Biochemist: Our target is the pyocin activator protein PrtN from Xanthomonadaceae.

Target sequence: MSEDSLETKYLRTFGAVLSAAQTARILGYKSTASLAKARARGSLPFQMFLLPKRRGWFADTVDVAAFVDSAKASSGG

Starting antibody Fv: VH: QVQLQESGPGLVKPSETLSLTCTVSGFSVSSYSVHWVRQAPGKGLEWLGVIYYGGNTAYNTPFTSRLTISVDTSKNQFSLKLSSVTAADTAVYYCARYYALSLDHWGQGTLVTVSS VL: EIVLTQSPDFQSVTPKEKVTITCRASQSVFALLHWYQQKPDQSPKLLIKHAKTLESGIPSRFSGSGSGTDFTLTINSLEAEDAATYYCQQSILSPYTFGQGTKLEIK

In silico complex, binder last:
């Protein structure tokens, strides 16, 4: 009964977008500031973006799930 | 259901601006990124750039001074403009939808010939 | 910029054979490596995403493997309709570059 993809689990838990804080926790960054440095350097493998009337940067939940899955797959290589 | 279709003039004169549209259906332009890719006759695929659903763009380095990608949400259309064209810009131009870090749907392509 | 190098550039193949195409990245792309098929006079079609996941509707004779820098597309028991050019693409870092392509022709 527990065969949900990571995309499905993340969408259920977080909805369509992730805050910078959520993204940092998922990816194992020490802080949102560490994530922001990676974003500013262009070293993230997904776009982060601003939303109207919201503070801070956001990521697409589907993109983050795809990246996390890709990192798991690379551990087998 | 998800469809993309490129359109524009098939012939463009050297030094002028190539202007294309990508009309989409089956998805919202405000929820998906679109990439542009071209292919010169007999050659491989060349990534040109992207417009993200937040409106930000990124362009391949050789094109940063000549390329503009934009979106018109009211028309459900993306646009590409490439200025100062030469014969080297003769190619089939594709638009493609970006989802989960890959290009899952492509338009049929439109040939643009730059004729001196 | 990440360079993707495919091998071979061209291969003439017989139906029913197993075909292997490789893609090597100039730096790690994790599993963010995708394979596209382009038949003559057609647009590219996504075959395999994220190194090994078959796109919906793609026959199971296609498979992908690898991670990091070395990737393989395999066609088990080639069919005549598989004559096409195959491209790898990475999506970890803009510009999202393609390999130079591998053309398969049927003998």
């Amino acid at each position: 009964m527990s065969e949900d993809s990571l995309e499905t689990k993340y969408l259920r838990t977080f909805g369509a977008v992730l805050s910078a804080a959520q993204t940092a926790r998922i990816l194992g960054y020490k802080s949102t500031a560490s994530l922001a440095k990676a974003r500013a350097r262009g070293s993230l493998p997904f776009q982060m973006f601003l939303l109207p009337k919201r503070r801070g940067w956001f990521a697409d939940t589907v993109d983050v799930a795809a990246f996390v899955d890709s990192a798991k797959a690379s551990s087998g290589g | 259901q998800v469809q993309l279709q490129e359109s524009g003039p098939g012939l463009v004169k050297p030094s002028e601006t190539l202007s294309l549209t990508c009309t989409v259906s089956g998805f919202s332009v405000s929820s998906y990124s679109v990439h542009w890719v071209r292919q010169a006759p007999g050659k491989g695929l060349e990534w040109l750039g992207v417009i993200y659903y937040g409106g930000n763009t990124a362009y391949n380095t050789p094109f940063t001074s000549r390329l503009t990608i934009s979106v018109d949400t009211s028309k459900n259309q993306f646009s590409l403009k490439l200025s100062s064209v030469t014969a080297a810009d003769t190619a089939v131009y594709y638009c493609a939808r970006y989802y989960a870090l890959s290009l899952d749907h492509w338009g049929q392509g439109t040939l643009v010939t730059v004729s001196s | 910029e990440i360079v993707l190098t495919q091998s071979p550039d061209f291969q003439s193949v017989t139906p029913k054979e197993k075909v292997t195409i490789t893609c090597r990245a100039s730096q790690s792309v994790f599993a963010l490596l995708h394979w596209y098929q382009q038949k003559p006079d057609q647009s590219p079609k996504l075959l395999i995403k994220h190194a090994k996941t078959l796109e919906s509707g793609i026959p199971s004779r296609f498979s992908g493997s690898g991670s990091g820098t070395d990737f393989t597309l395999t066609i088990n028991s080639l069919e005549a309709e598989d004559a096409a050019t195959y491209y790898c693409q990475q999506s970890i870092l803009s510009p999202y570059t393609f390999g130079q392509g591998t053309k398969l022709e049927i003998k």

What does the site look like?

Structural biologist: It combines a helical surface, including target D63, A66, F67 and S70, with a loop carrying target P45, Q47 and F49. Numbering runs sequentially along each chain. All structures and effects here are computed, not measured.

Biochemist: True or false: heavy-chain A to R at position 100 would boost affinity.

Structural biologist: False; predicted affinity goes down. This CDR-H3 alanine only grazes target V62, D63 and A66. Arginine might seem a partner for the aspartate, but it yields no reliable pose, perhaps for lack of room.

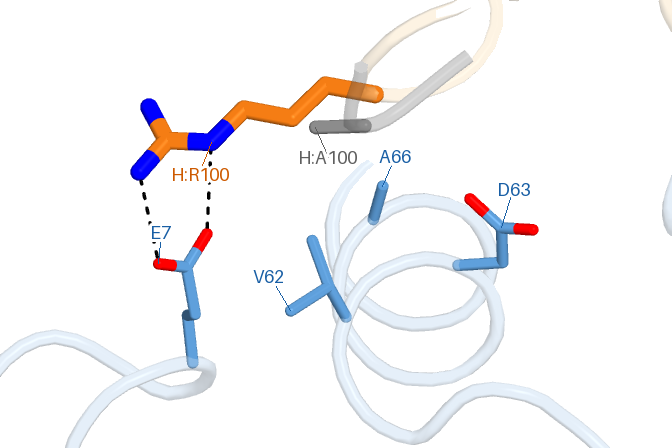
Heavy-chain A to R at position 100 beside target V62, D63 and A66, with the old side chain gray, the new orange and the target blue. In every panel, a dashed line is a polar contact in that particular model; some don't hold up in repeat predictions, and the text doesn't count them.

Biochemist: What do heavy-chain Y to R at position 99 and light-chain A to Y at position 31 do to binding?

Structural biologist: Predicted binding becomes weaker. Heavy-chain Y99 hydrogen-bonds to target E7 and rests against V62, while light-chain A31 sits on target S70. The variant cannot be placed confidently, and either edit could be responsible.

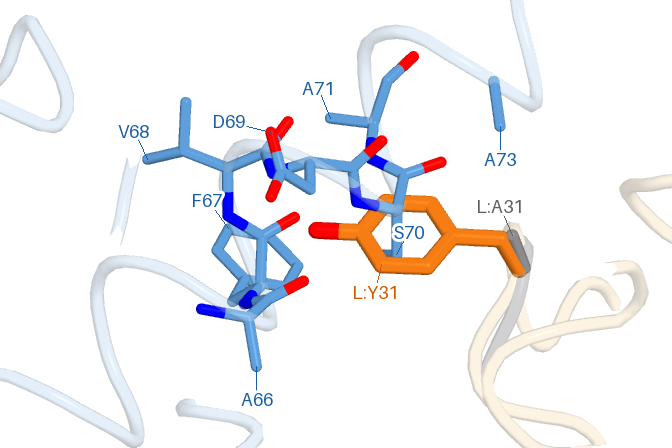
Light-chain A to Y at position 31, overlaid on the earlier pose near target S70.

Biochemist: Before I order heavy-chain N to D at position 56 with light-chain L to F at position 93, do they hurt?

Structural biologist: Yes, predicted binding suffers. The asparagine brushes target Q47 and M48, and the leucine skims target G42. With the new pose uncertain, such faint contacts don't explain the decline.

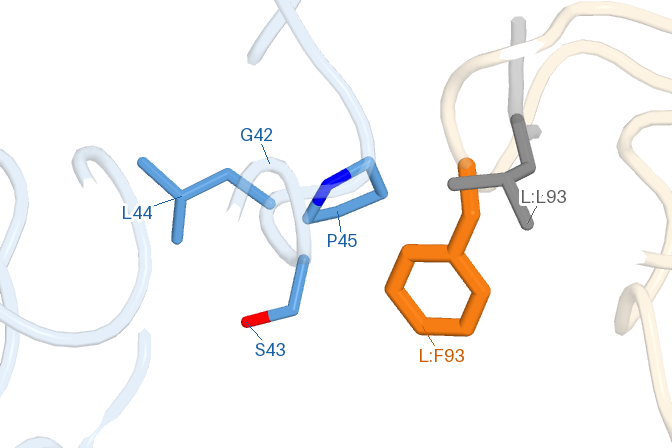
Light-chain L to F at position 93 near target G42 and S43.

Biochemist: If we introduce heavy-chain A to F at position 100 and light-chain A to H at position 31, should we expect improvement?

Structural biologist: No, expect a decline. Both alanines face the helical surface, near target A66 and S70 respectively. No convincing complex forms, possibly because rings need more space than these methyl groups occupy.

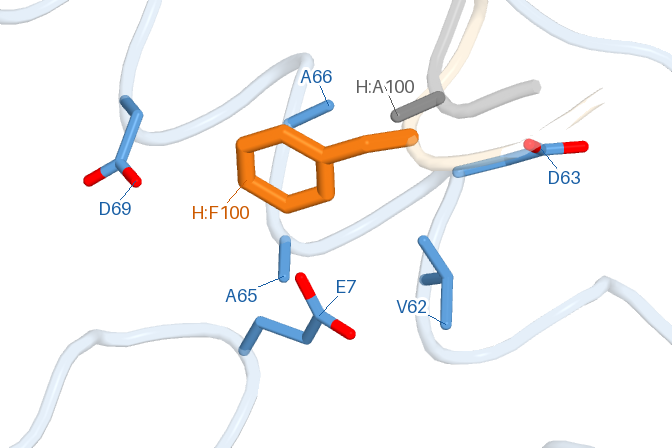
Heavy-chain A to F at position 100 near target V62, D63 and A66.

Biochemist: Do light-chain F to L at position 30 and S to E at position 91 leave binding intact?

Structural biologist: No, they impair modelled binding, and the pose is unresolved. The phenylalanine lies against target F67, and the serine just reaches target P45. Losing aromatic packing or putting a charge beside proline could each be costly.

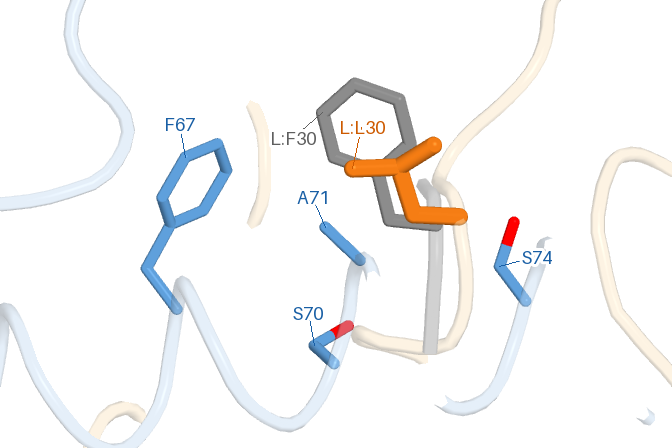
Light-chain F to L at position 30 near target F67 and S70.

Biochemist: True or false: light-chain I to S at position 92 with S to Y at position 94 would boost affinity.

Structural biologist: True, predicted affinity rises sharply. In CDR-L3, position 92 loosens its hold on target P45, but position 94, previously without a steady partner, now packs against and hydrogen-bonds to target Q47. Tyrosine suits glutamine, offering both a flat face and a polar group. Heavy-chain Y98 also gains packing and a hydrogen bond with target D63. This step doesn't separate the two edits, and both enter the working design.

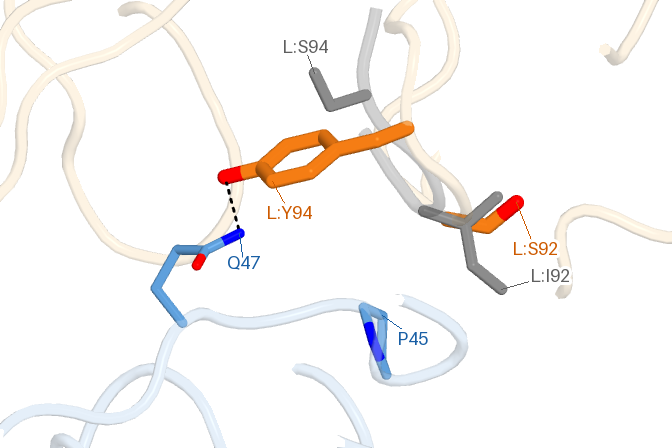
Light-chain I to S at position 92 and S to Y at position 94, with target P45 and Q47.

Biochemist: What consequence do heavy-chain L to Y at position 101 and light-chain A to Y at position 31 have?

Structural biologist: Predicted binding becomes much weaker. The leucine nestles among target F46, D63, A66 and F67, and the alanine has a backbone hydrogen bond with target S70. No dependable pose emerges, suggesting crowding at one or both spots.

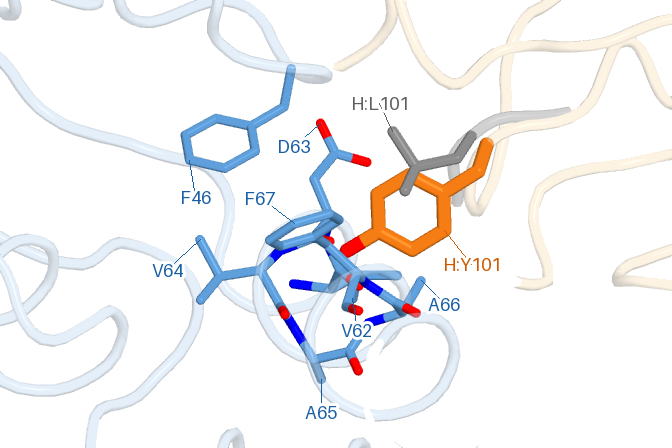
Heavy-chain L to Y at position 101, overlaid on the earlier pose near target F46, A66 and F67.

Biochemist: Before I order heavy-chain N to T at position 56 with light-chain S to M at position 92, do they hurt?

Structural biologist: No, they are predicted to help. The threonine has no steady contact, where asparagine grazed target M48, F49 and W57. Methionine covers target P45 and F67, whereas serine hardly reached the proline, so a flexible hydrophobic chain plausibly bridges loop and helix. Light-chain L32 also gains those two partners, and light-chain L93 meets target S43. The gain belongs to the pair, and both are kept.

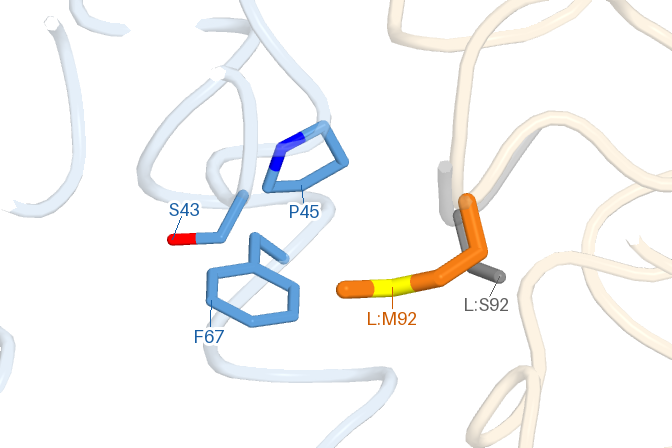
Light-chain S to M at position 92 with target S43, P45 and F67.

Biochemist: If we introduce light-chain A to L at position 31, should the binder improve?

Structural biologist: No, expect a decline. Leucine keeps the packing and backbone hydrogen bond with target S70 and adds target A73, but neighbouring light-chain L32 loses its own backbone bond to that serine. The extra bulk may shift CDR-L1, costing more than the added contact returns.

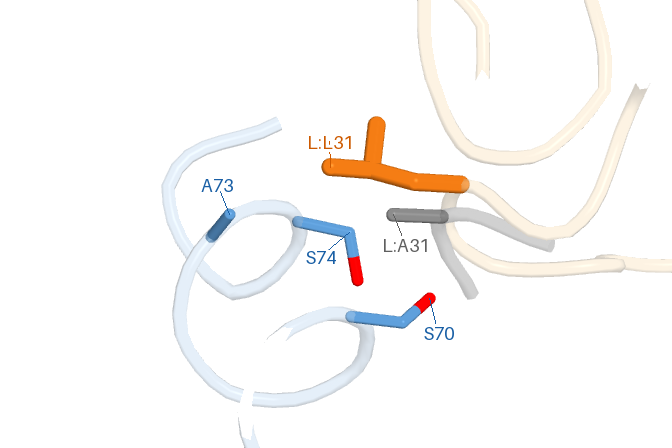
Light-chain A to L at position 31 with target S70, A73 and S74.

Biochemist: Do light-chain L to Y at position 32 and L to I at position 93 leave binding intact?

Structural biologist: No, they severely impair predicted binding. Light-chain L32 fits against target P45, F67 and S70, and light-chain L93 against target S43. The variant has no trustworthy pose; a larger ring or altered branching might spoil that fit.

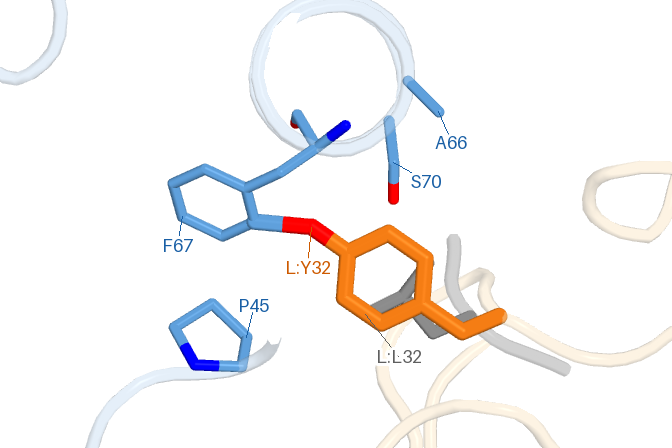
Light-chain L to Y at position 32 near target P45, F67 and S70.

Biochemist: True or false: heavy-chain Y to L at position 99 with light-chain A to P at position 31 would boost affinity.

Structural biologist: False; computed affinity falls steeply, with no clear pose. Leucine cannot replace tyrosine's hydrogen bond to target E7. Proline lacks an amide hydrogen and constrains the backbone where alanine bonds to target S70. Either could matter.

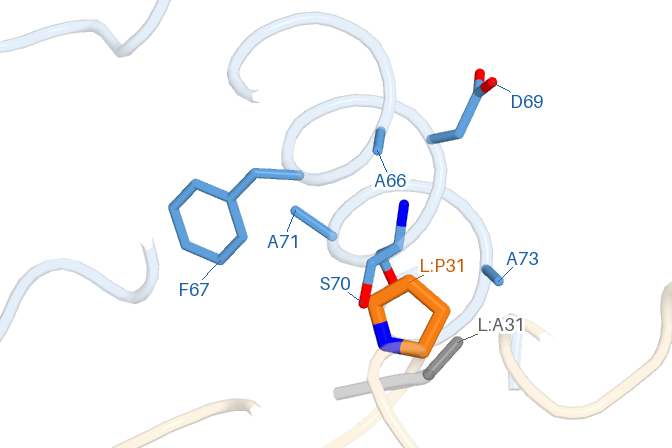
Light-chain A to P at position 31, overlaid on the earlier pose near target S70.

Biochemist: What follows from heavy-chain L to Y at position 101 with light-chain S to R at position 28?

Structural biologist: Modelled binding becomes far weaker, and placement is uncertain. The serine merely brushes target S74, while the leucine is surrounded by target P45, F46, D63, A66 and F67. Both steps containing this tyrosine fare badly, which implicates it without isolating it.

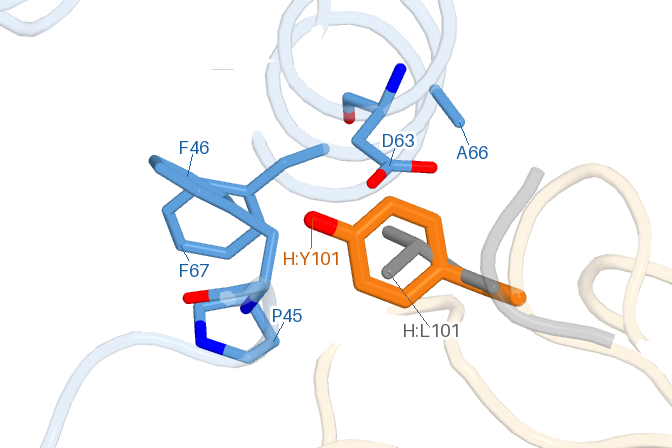
Heavy-chain L to Y at position 101, overlaid on the earlier pose near target P45, F46 and F67.

Biochemist: Before heavy-chain Y to S at position 98 goes on the order sheet, does it hurt?

Structural biologist: No, it actually helps predicted binding. Serine gives up tyrosine's packing and hydrogen bond with target D63, and light-chain L32 leaves target P45 and F67. In exchange, heavy-chain T56 settles on target F49 and hydrogen-bonds to the backbone of target L50, while heavy-chain Y99 adds packing on target E7. Removing the ring may let the antibody reseat. The working design takes this edit.

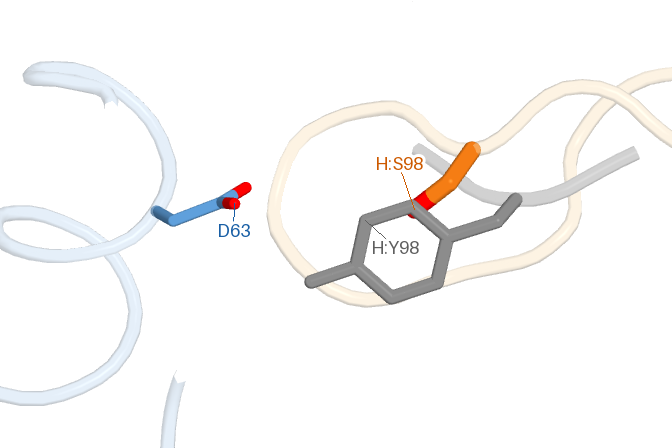
Heavy-chain Y to S at position 98 with target D63.

Biochemist: Should we expect improvement from heavy-chain L to K at position 101?

Structural biologist: No, expect a large decline. Leucine contacts target F46, D63 and A66, with a backbone hydrogen bond to the aspartate. Lysine gives no credible pose, probably because burying its charge in this largely hydrophobic patch outweighs any attraction to the acid.

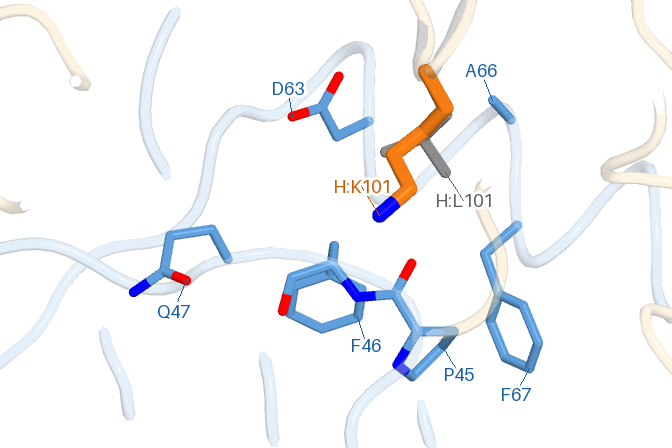
Heavy-chain L to K at position 101, overlaid on the earlier pose near target F46, D63 and A66.

Biochemist: Does heavy-chain G to A at position 54 leave binding intact?

Structural biologist: No, it greatly impairs predicted binding. This CDR-H2 glycine skims target L50 and P52, and alanine rests on that proline. The contacts don't explain the loss; the loop may need a backbone shape that favors glycine.

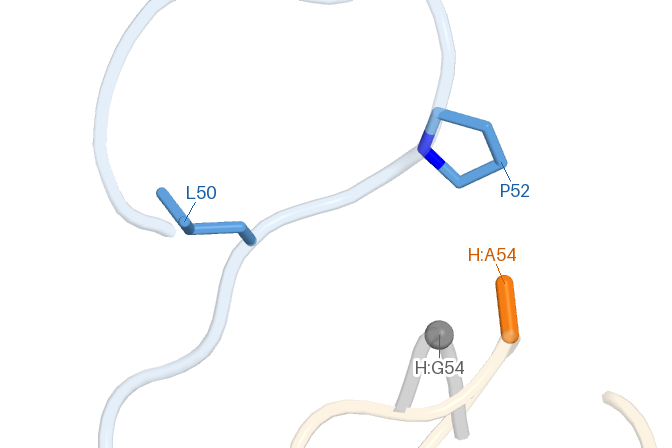
Heavy-chain G to A at position 54 with target L50 and P52.

Biochemist: True or false: heavy-chain G to W at position 54 would boost affinity.

Structural biologist: False; predicted affinity drops sharply. Tryptophan reaches target F49, but heavy-chain Y52 and Y53 lose their contacts with it, and heavy-chain T56 loses its bond to target L50. With small and large replacements both suffering, any side chain here may disturb the loop.

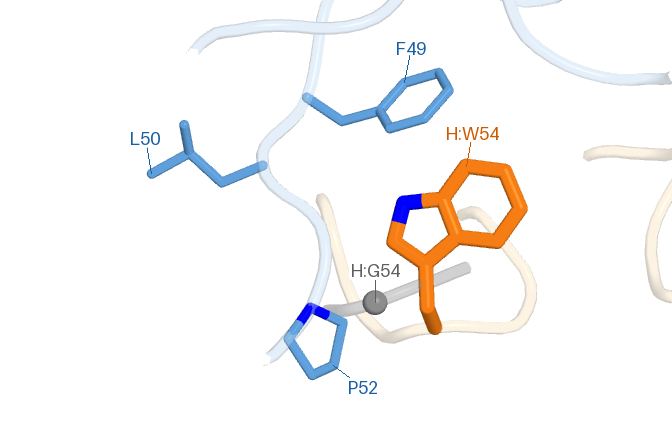
Heavy-chain G to W at position 54 with target F49, L50 and P52.

Biochemist: What do heavy-chain Y to V at position 53 and light-chain L to E at position 32 do?

Structural biologist: Predicted binding becomes much weaker, without a reliable pose. The tyrosine spans target V17, F49 and L51 and hydrogen-bonds to target D60; valine lacks both its reach and its hydroxyl. Glutamate puts a charge where leucine meets target S70. Their effects can't be separated.

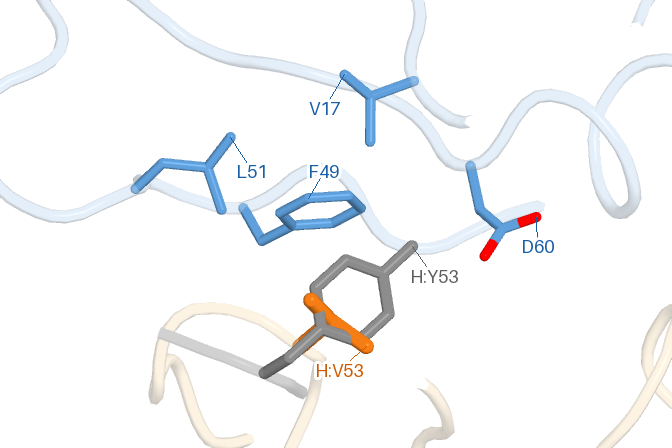
Heavy-chain Y to V at position 53, overlaid on the earlier pose near target V17, F49, L51 and D60.

Biochemist: Which design comes out best?

Structural biologist: The one carrying heavy-chain T56 and S98 with light-chain M92 and Y94. It is predicted to bind far better than the start, with a confidently modelled interface.

Its sequence: VH: QVQLQESGPGLVKPSETLSLTCTVSGFSVSSYSVHWVRQAPGKGLEWLGVIYYGGTTAYNTPFTSRLTISVDTSKNQFSLKLSSVTAADTAVYYCARSYALSLDHWGQGTLVTVSS VL: EIVLTQSPDFQSVTPKEKVTITCRASQSVFALLHWYQQKPDQSPKLLIKHAKTLESGIPSRFSGSGSGTDFTLTINSLEAEDAATYYCQQSMLYPYTFGQGTKLEIK

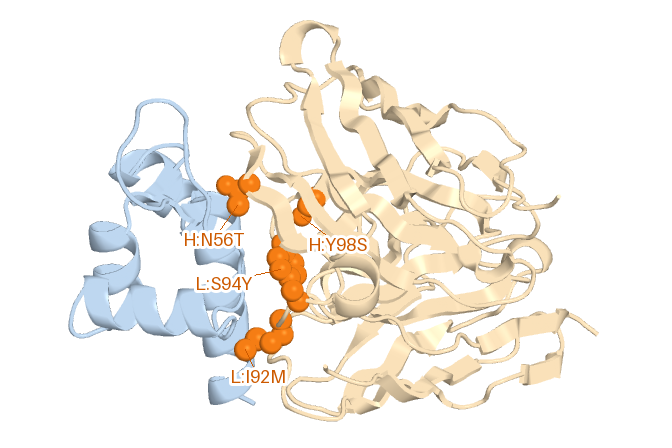
The final complex, with the target pale blue, the binder pale orange and side chains that differ from the start as orange spheres.

Biochemist: So what does this target want from a binder?

Structural biologist: The predictions favor a hydrophobic centre: heavy-chain L101 against target F46 and A66, light-chain M92 across target P45 and F67, and light-chain F30 along the helix. Around it they favor tyrosines that both pack and hydrogen-bond, with heavy-chain Y52, Y53 and Y99 bonding to target D63, D60 and E7 respectively, and light-chain Y94 to target Q47. Heavy-chain T56 adds a bond to the target loop's backbone.

They also favor staying small at heavy-chain G54, S98 and A100 and at light-chain A31. They disfavor charge, and probably a bulky ring, at heavy-chain position 101, as well as larger side chains that gain a contact at their neighbours' expense.